Designing an antibody Fv against a DUF7344 protein

The target is a DUF7344 domain-containing protein from Natrialbaceae.

Target sequence: MSNVPSESSKNGSDTVDTALEALSHVHRFQLLQSLCEEDPQEAVIASVTDSVERGRDVKSVQIELYHLHLPKLEEAGFIEWEREHDQVSKGPNFDTIEKLLERLSEGRNRELLFN

Starting Fv, numbered sequentially along each chain: VH: EVQLVESGGGLVQPGGSLRLSCEASEINFEYYWYNWVRQAPGKGLEWVSIIDVDGDTNYADSVKGRFTISRDNSKNTMYLQMNSLRAEDTAVYYCARKNPSVGRLFWGQGTLVTVSS VL: QSVLTQPPSVSAAPGQKVTISCSGSSSSVGAYGVSWYQQLPGTAPKLLIYDNNKRPSGIPDRFSGSKSGTSATLGITGLQTGDEADYYCGTDDLSRSTSVFGGGTKLTVL

The predicted pose of the binder on its target:
Amino acid sequence: MSNVPSESSKNGSDTVDTALEALSHVHRFQLLQSLCEEDPQEAVIASVTDSVERGRDVKSVQIELYHLHLPKLEEAGFIEWEREHDQVSKGPNFDTIEKLLERLSEGRNRELLFN
Amino acid sequence: EVQLVESGGGLVQPGGSLRLSCEASEINFEYYWYNWVRQAPGKGLEWVSIIDVDGDTNYADSVKGRFTISRDNSKNTMYLQMNSLRAEDTAVYYCARKNPSVGRLFWGQGTLVTVSS
Amino acid sequence: QSVLTQPPSVSAAPGQKVTISCSGSSSSVGAYGVSWYQQLPGTAPKLLIYDNNKRPSGIPDRFSGSKSGTSATLGITGLQTGDEADYYCGTDDLSRSTSVFGGGTKLTVL
């Protein structure tokens, strides 16, 4: 208890590891990146960024988003999901996501993360 | 808040046809799933048809081959074409939006279809 | 013939508690969140409970929901005469991209 591990937890399996894992899936990455540009937004929008002309891809993305990704991001505090109006906004831990996204955008690392 | 408005109901003879419309007041209409649900007088709710975000459709066995659901995303409108109508098709027809979140529907006010001689 | 099974009617006195059951299958109630709808005479169905136990804004906490296995339950406490209505459970069906409903339960407040 002598070392309160609030802001100094960078090396552990704490907020940074959780944020990296959140960013490790393309649909979570795309949602989190879009929240940097527009906050709040309707969750249904996140399902359409790259899939509209591929038919069934939108339905599959919607199912994964609503049943897996949104709950995961909400539990980690990276988003707040208001279900009645289906709105997603930045959560209390979103700053770590922003910092990681800035580091990734300084290079070509997005393709390396997902391929 | 979404509003769904059904229209096109009326009185029709057996064997006739009718087209129902459901106009939605929402942004992002094209990304939601839409249903028709009907209720015969004094009876419970019966699911009739669904059209999903990809345009894929499904139908209750009681209406397959006679009813066709469609959507026009540019007009925020869903349709139900009803052919070869029978007396047992008499019902209030509700348009219902399916929220991609599980188990939640938003309902319209309904439009009455009466199939009678 | 409804896909989900509900009792056709229940009754209780004002102030009492009532429960309404909804039985389905592993591919419906067992796989997806259950919603409950109230239908007052002459009106469209109104959402009371979604995702098994969640209430939309404006629904008082005397309405509650739960699910165990392939069965779901709506609970109503502090019954009021205005609660007299038909109640439907609904959910999705894993195999069909569709909604399925119970046959409805008529609640009478004596």
């Amino acid at each position: 208890m002598s070392n309160v591990p609030s802001e100094s937890s960078k090396n552990g399996s704490d907020t940074v590891d959780t944020a990296l894992e959140a960013l490790s899936h393309v649909h979570r990455f795309q949602l989190l990146q879009s929240l940097c540009e527009e906050d709040p937004q309707e969750a249904v929008i996140a399902s359409v960024t790259d899939s509209v002309e591929r038919g069934r891809d939108v339905k599959s993305v919607q199912i994964e988003l609503y049943h897996l990704h949104l709950p995961k991001l909400e539990e980690a505090g990276f988003i707040e999901w208001e279900r009645e109006h289906d709105q997603v906004s930045k959560g209390p831990n979103f700053d770590t996501i922003e910092k990681l996204l800035e580091r990734l955008s300084e290079g070509r690392n997005r393709e390396l993360l997902f391929n | 808040e979404v509003q769904l408005v059904e229209s096109g109901g009326g009185l029709v003879q057996p064997g006739g046809s009718l087209r129902l419309s459901c106009e939605a007041s929402e942004i992002n209409f094209e990304y939601y799933w839409y249903n028709w649900v009907r209720q015969a007088p004094g009876k419970g709710l019966e699911w009739v048809s669904i059209i999903d975000v990809d345009g894929d459709t499904n139908y209750a066995d009681s209406v397959k081959g006679r009813f066709t659901i469609s959507r026009d995303n540019s007009k925020n409108t869903m349709y139900l074409q009803m052919n070869s109508l029978r007396a047992e098709d008499t019902a209030v027809y509700y348009c219902a939006r399916k929220n991609p979140s599980v188990g939640r529907l938003f309902w319209g006010q309904g439009t009455l279809v009466t199939v009678s001689s | 013939q409804s896909v989900l099974t509900q009792p056709p009617s229940v009754s209780a006195a004002p102030g009492q508690k009532v429960t309404i059951s909804c039985s389905g299958s592993s591919s419906s109630v067992g796989a997806y969140g259950v919603s409950w709808y109230q239908q007052l005479p002459g009106t469209a169905p109104k959402l009371l409970i979604y995702d098994n136990n969640k209430r939309p804004s404006g629904i008082p906490d005397r309405f509650s929901g739960s699910k165990s296995g392939t069965s779901a339950t709506l609970g109503i406490t502090g019954l009021q005469t205005g609660d007299e209505a038909d109640y439907y459970c609904g959910t999705d069906d894993l195999s069909r991209s569709t909604s399925v409903f119970g046959g409805g339960t008529k609640l009478t407040v004596l």

Every structure and outcome here is computed, and none comes from a binding measurement.

1. Heavy P100L is predicted to strengthen binding and becomes the incumbent. This CDR-H3 position rests against Q62 and Y66 on a target helix with either residue. Nearby, heavy V102 picks up target R83 while heavy R104 leaves target E84. Since position 100 keeps its partners, the gain may come from leucine covering them better, or from freeing the loop of proline's backbone constraint.

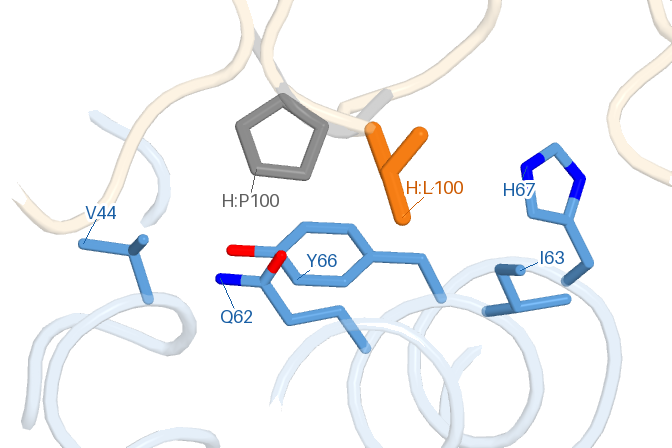
Heavy P100L near target Q62 and Y66, with the old side chain in gray, the new one in orange and target residues in blue. The close-ups each come from a single predicted structure, whose polar contacts are dashed; the description keeps to bonds found in a majority of the models.

2. Heavy V53I is disfavored by the calculation, so valine stays. In CDR-H2, valine lies against target V58 and K59, and isoleucine reaches target Q62 as well. However, neighboring heavy D54 loses both its packing against target V58 and its hydrogen bond to that residue's backbone. The extra methyl group probably displaces the loop enough to cost more than it adds.

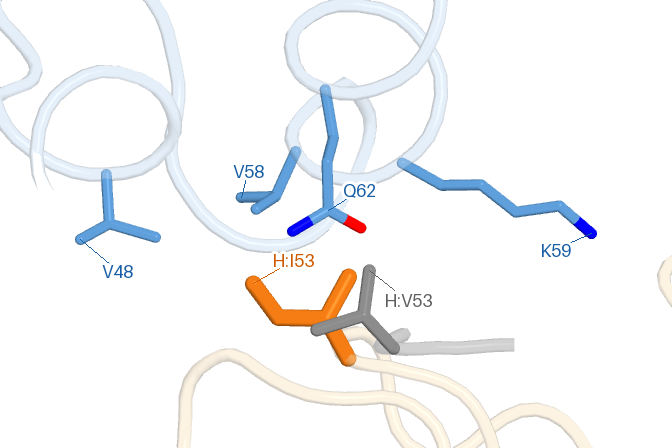
Heavy V53I with target V58, K59 and Q62.

3. Heavy K98M is superior by the score and is carried forward. Neither lysine nor methionine at this CDR-H3 position keeps in contact with the target, so the contacts do not explain the gain. One possibility is that an uncharged side chain of similar length sits more comfortably at the base of the loop.

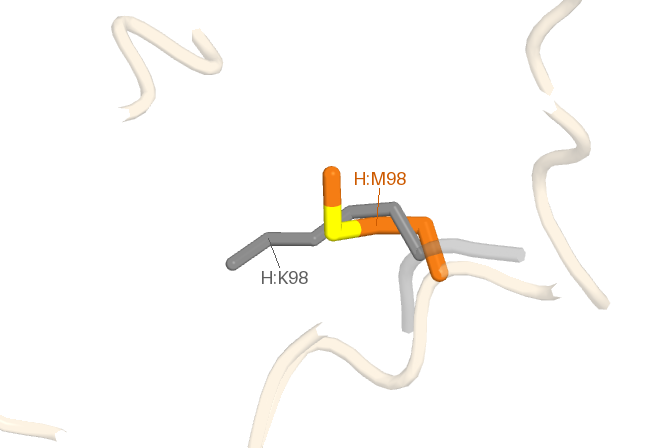
Heavy K98M, with no target residue close enough to be drawn.

4. Heavy L100P, which restores the original residue, is predicted to weaken binding, and leucine is retained. Proline keeps target Y66 and adds a backbone hydrogen bond to target H67, but gives up target Q62. Heavy Y32 gains a hydrogen bond to target D86, while heavy W33, S101 and V102 lose their packing against target I63, R83 and E84, respectively. The new polar contacts apparently cannot make up for the looser fit.

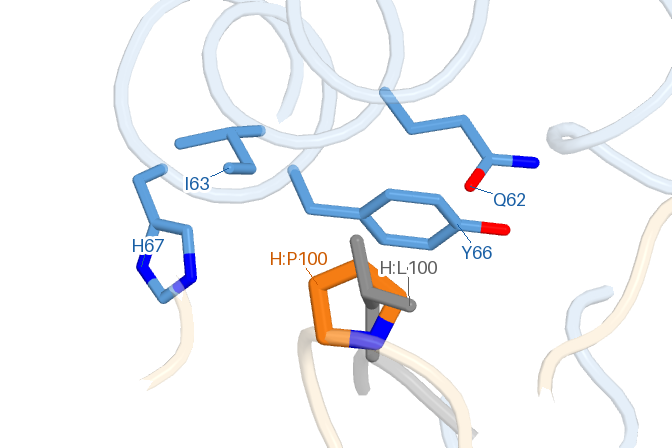
Heavy L100P beside target Q62, Y66 and H67.

5. The candidate with heavy R104T is predicted to bind more tightly and takes over as the incumbent. Neither side chain has a lasting target contact at this point, but the surroundings shift. Hydrogen bonds appear from heavy Y32 to target E42, from heavy N99 to the backbone of target E84, and from the heavy S101 backbone to target D86. Heavy L100, heavy V102 and light L94 lose packing against target Q62, E84 and H67, respectively. The effect looks indirect, perhaps a resettling of CDR-H3 around a smaller, neutral residue.

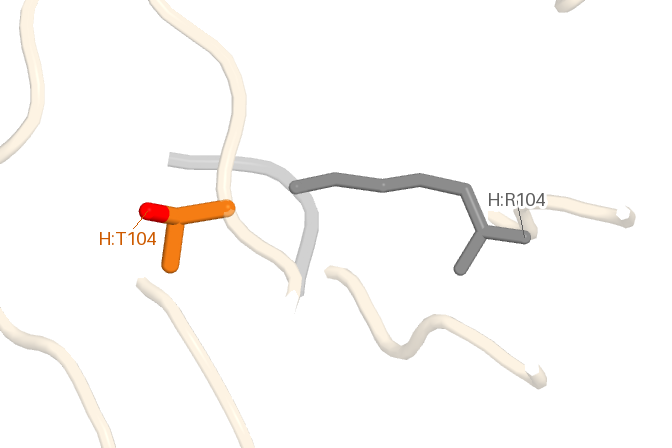
Heavy R104T, with no target residue near enough to show.

6. Heavy Y31L leaves predicted binding about the same, and the incumbent keeps tyrosine. Leucine at this CDR-H1 site preserves the packing against target V44 and V48 and the backbone hydrogen bond to target Q62, though it misses target I45. Heavy D52 also stops packing against target K59, and heavy S101 loses its backbone bond to target D86. A sizable nonpolar side chain seems sufficient here, even without a ring.

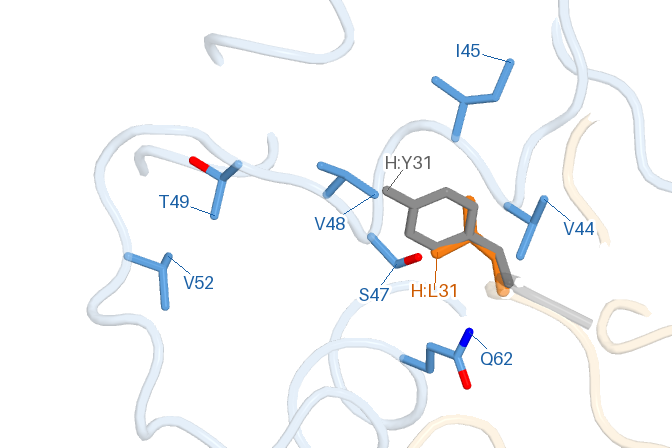
Heavy Y31L among target V44, I45, V48 and Q62.

7. Heavy L100I is inferior by the score and is dropped. Both isomers lean on target Y66 and no other contact changes, so the contacts give no explanation. With proline also faring worse than leucine, a reasonable inference is that this position dislikes restriction near the backbone, whether from a ring or from a branched beta carbon.

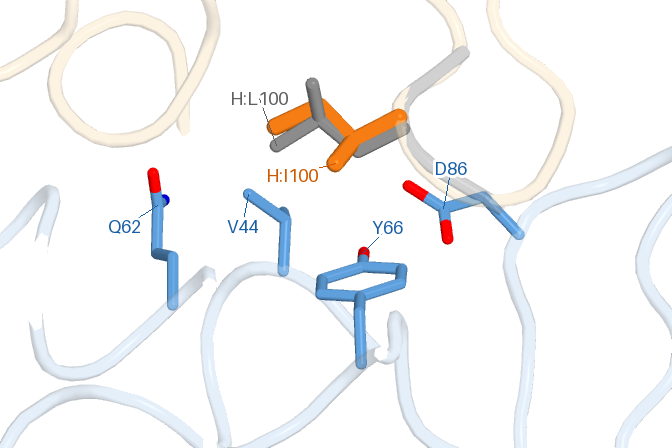
Heavy L100I with target V44, Q62, Y66 and D86.

8. Heavy D52W + heavy D54L + light L94Q is strongly disfavored by the calculation, and none is kept. Tryptophan still touches target K59 but cannot form the salt bridge that heavy D52 makes. Heavy L54 removes a like-charge pairing with target D57, but forfeits the hydrogen bonds to the backbone of target V58 and K59. In CDR-L3, light Q94 exchanges glancing contacts for a hydrogen bond to target H67. Heavy Y31 and W33 also lose contacts. Stripping the polar anchors from CDR-H2 is a plausible cause, though no single change is isolated.

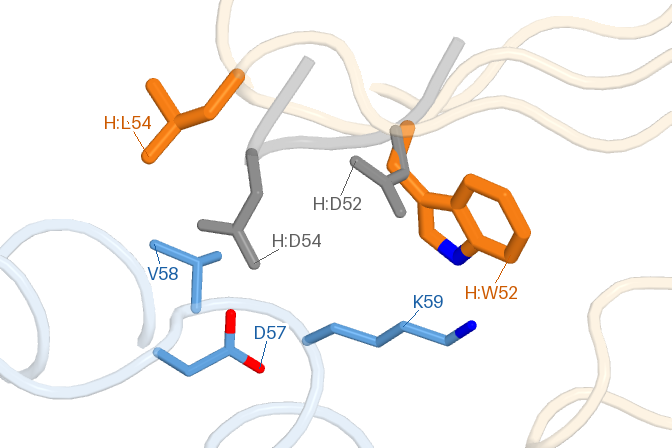
Heavy D52W + heavy D54L beside target D57, V58 and K59.

9. Heavy N28E + light S57V + light S97T is predicted to bind much more weakly, so the incumbent stands. Heavy N28 hydrogen bonds to target E42, whereas glutamate puts a negative charge beside that acid. Light V57 keeps its backbone bond to target E84 but replaces the serine's side-chain bond with packing. Light T97 bonds to target K59 just as serine does. Heavy Y32 also loses its bond to target E42, and heavy N99 its bonds to the backbone of target R83 and E84. Repulsion and lost hydrogen bonds may both contribute, but their shares cannot be separated.

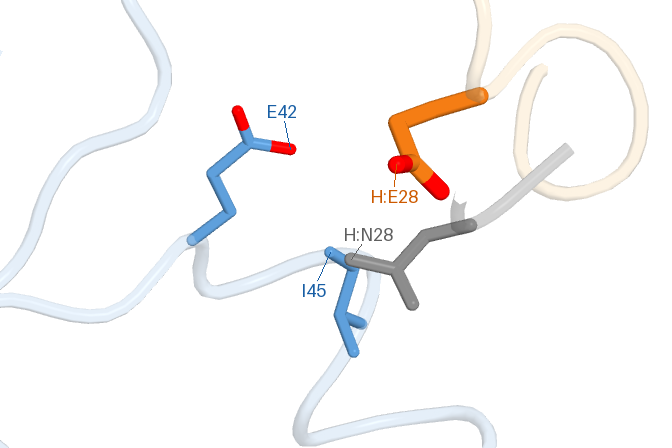
Heavy N28E next to target E42 and I45.

10. Light Y50F is about even by the score and is not adopted. This framework position lies against target E84 with either ring, and light L94 gains a contact with target Y66. The tyrosine hydroxyl therefore appears to add little.

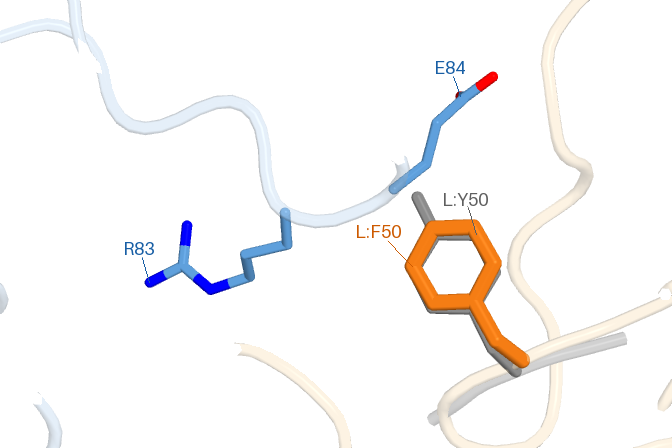
Light Y50F with target R83 and E84.

11. Heavy V102T + light V29A + light T98R is favored by the calculation, and all three changes enter the incumbent. Heavy T102 sits against target R83 as valine does, while neither light position has a stable target contact before or after. Target K59 gains packing from heavy D54 and a salt bridge from heavy D56, and light L94 meets target H67. The hydrogen bonds from light S97 to target K59 and from the heavy S101 backbone to target D86 disappear. Threonine may suit the charged neighborhood better, but indirect effects of the light changes could equally be responsible.

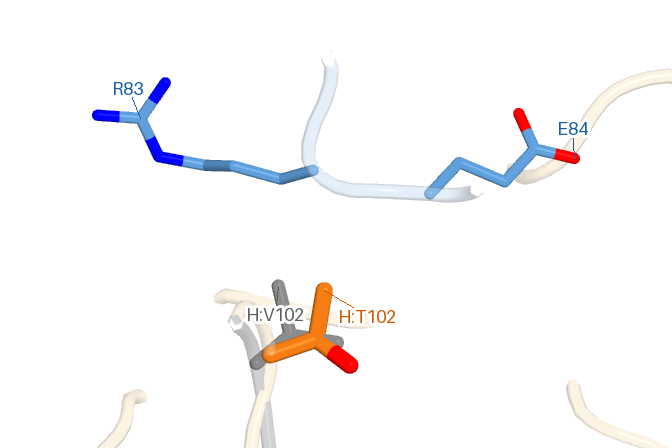
Heavy V102T beside target R83 and E84.

12. Heavy M98D + heavy L100P + heavy T104R is predicted to weaken binding greatly and is discarded. Position 100 still meets target Y66, and the other two remain without steady partners. Elsewhere, heavy Y32 loses its bond to target E42, heavy V53 and D54 stop packing against target K59, and light K54 comes near the like-charged target R83. The candidate reverses two earlier gains and puts a charge back at heavy position 98, so the penalties may accumulate through the shape of CDR-H3.

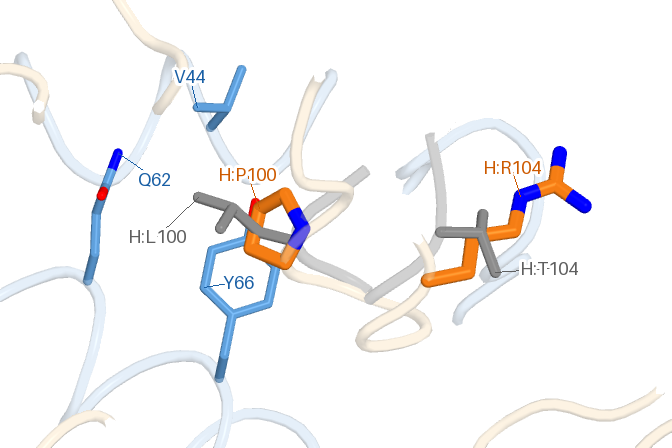
Heavy L100P + heavy T104R with target V44, Q62 and Y66.

13. Heavy Y32W makes no clear difference to predicted binding, and tyrosine remains. Tryptophan keeps target V44 and trades the hydrogen bond to target E42 for packing against target D86. Among other shifts, light S97 regains its bond to target K59, while heavy D52 and D54 lose packing there. The gains and losses seem to cancel.

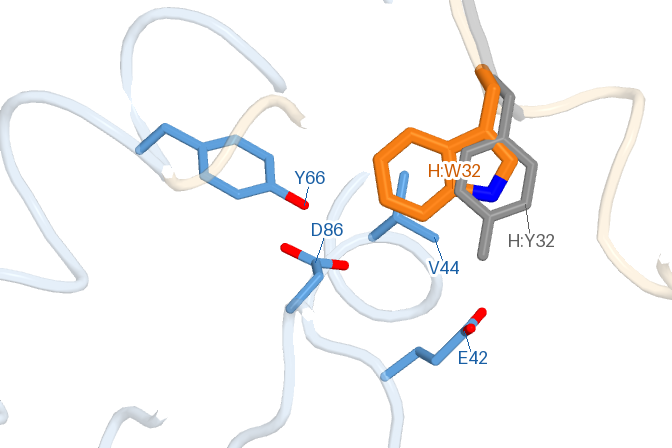
Heavy Y32W among target E42, V44, Y66 and D86.

14. Light G30Y is neither favored nor disfavored by the calculation, so glycine stays. Glycine in CDR-L1 only grazes target H67, whereas tyrosine lies against both target I63 and H67. Light L94 and S97 gain contacts too, but target K59 loses its packing with heavy D52 and D54 and its salt bridge with heavy D56. More contact on the light side appears to come at the heavy side's expense.

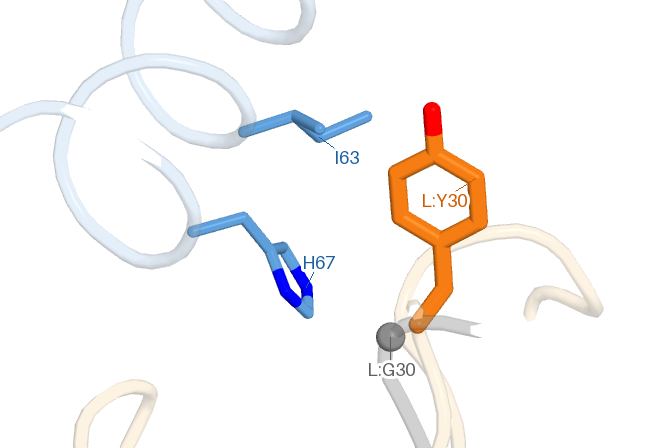
Light G30Y with target I63 and H67.

The best design overall is candidate 11, which carries heavy K98M+P100L+V102T+R104T and light V29A+T98R. It is far superior to the start by the score, and its interface is modelled with confidence.

Final sequence: VH: EVQLVESGGGLVQPGGSLRLSCEASEINFEYYWYNWVRQAPGKGLEWVSIIDVDGDTNYADSVKGRFTISRDNSKNTMYLQMNSLRAEDTAVYYCARMNLSTGTLFWGQGTLVTVSS VL: QSVLTQPPSVSAAPGQKVTISCSGSSSSAGAYGVSWYQQLPGTAPKLLIYDNNKRPSGIPDRFSGSKSGTSATLGITGLQTGDEADYYCGTDDLSRSRSVFGGGTKLTVL

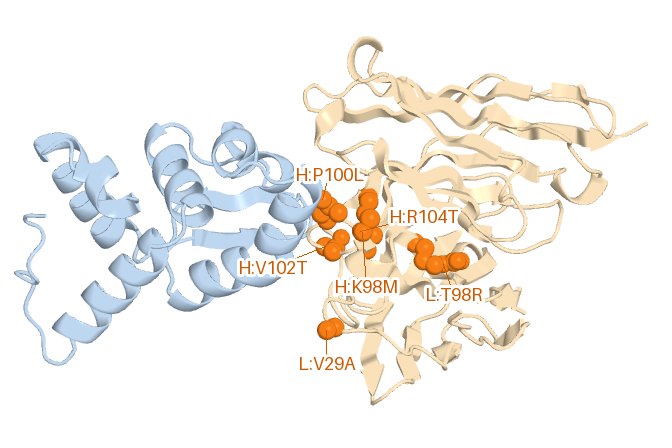
The whole final complex, with the target in pale blue, the binder in pale orange and side chains that differ from the start as orange spheres.

The predictions favor a binder that grips the target helix from V58 to H67 mainly with its heavy chain. Target K59 is best met by acids and a ring: salt bridges from heavy D52 and D56, hydrogen bonding to its backbone from heavy D54, and packing from heavy W33. Valine is preferred to isoleucine at heavy 53, and leucine to proline or isoleucine at heavy 100, against target Y66. The nonpolar patch around target V44 accepts tyrosine or leucine at heavy 31 and tyrosine or tryptophan at heavy 32.

Around target E42 and the stretch from R83 to D86, the predictions favor neutral hydrogen-bonding residues such as heavy N28, N99 and S101 and light S57, with an aromatic ring at light 50. They also favor uncharged methionine and threonine at heavy 98 and 104, although neither holds a target contact. On the less certain evidence of combined changes, avoid placing an acid beside target E42 or replacing the CDR-H2 aspartates with hydrophobic residues. Extra bulk that adds contacts while disturbing those at target V58 and K59 brings no predicted benefit.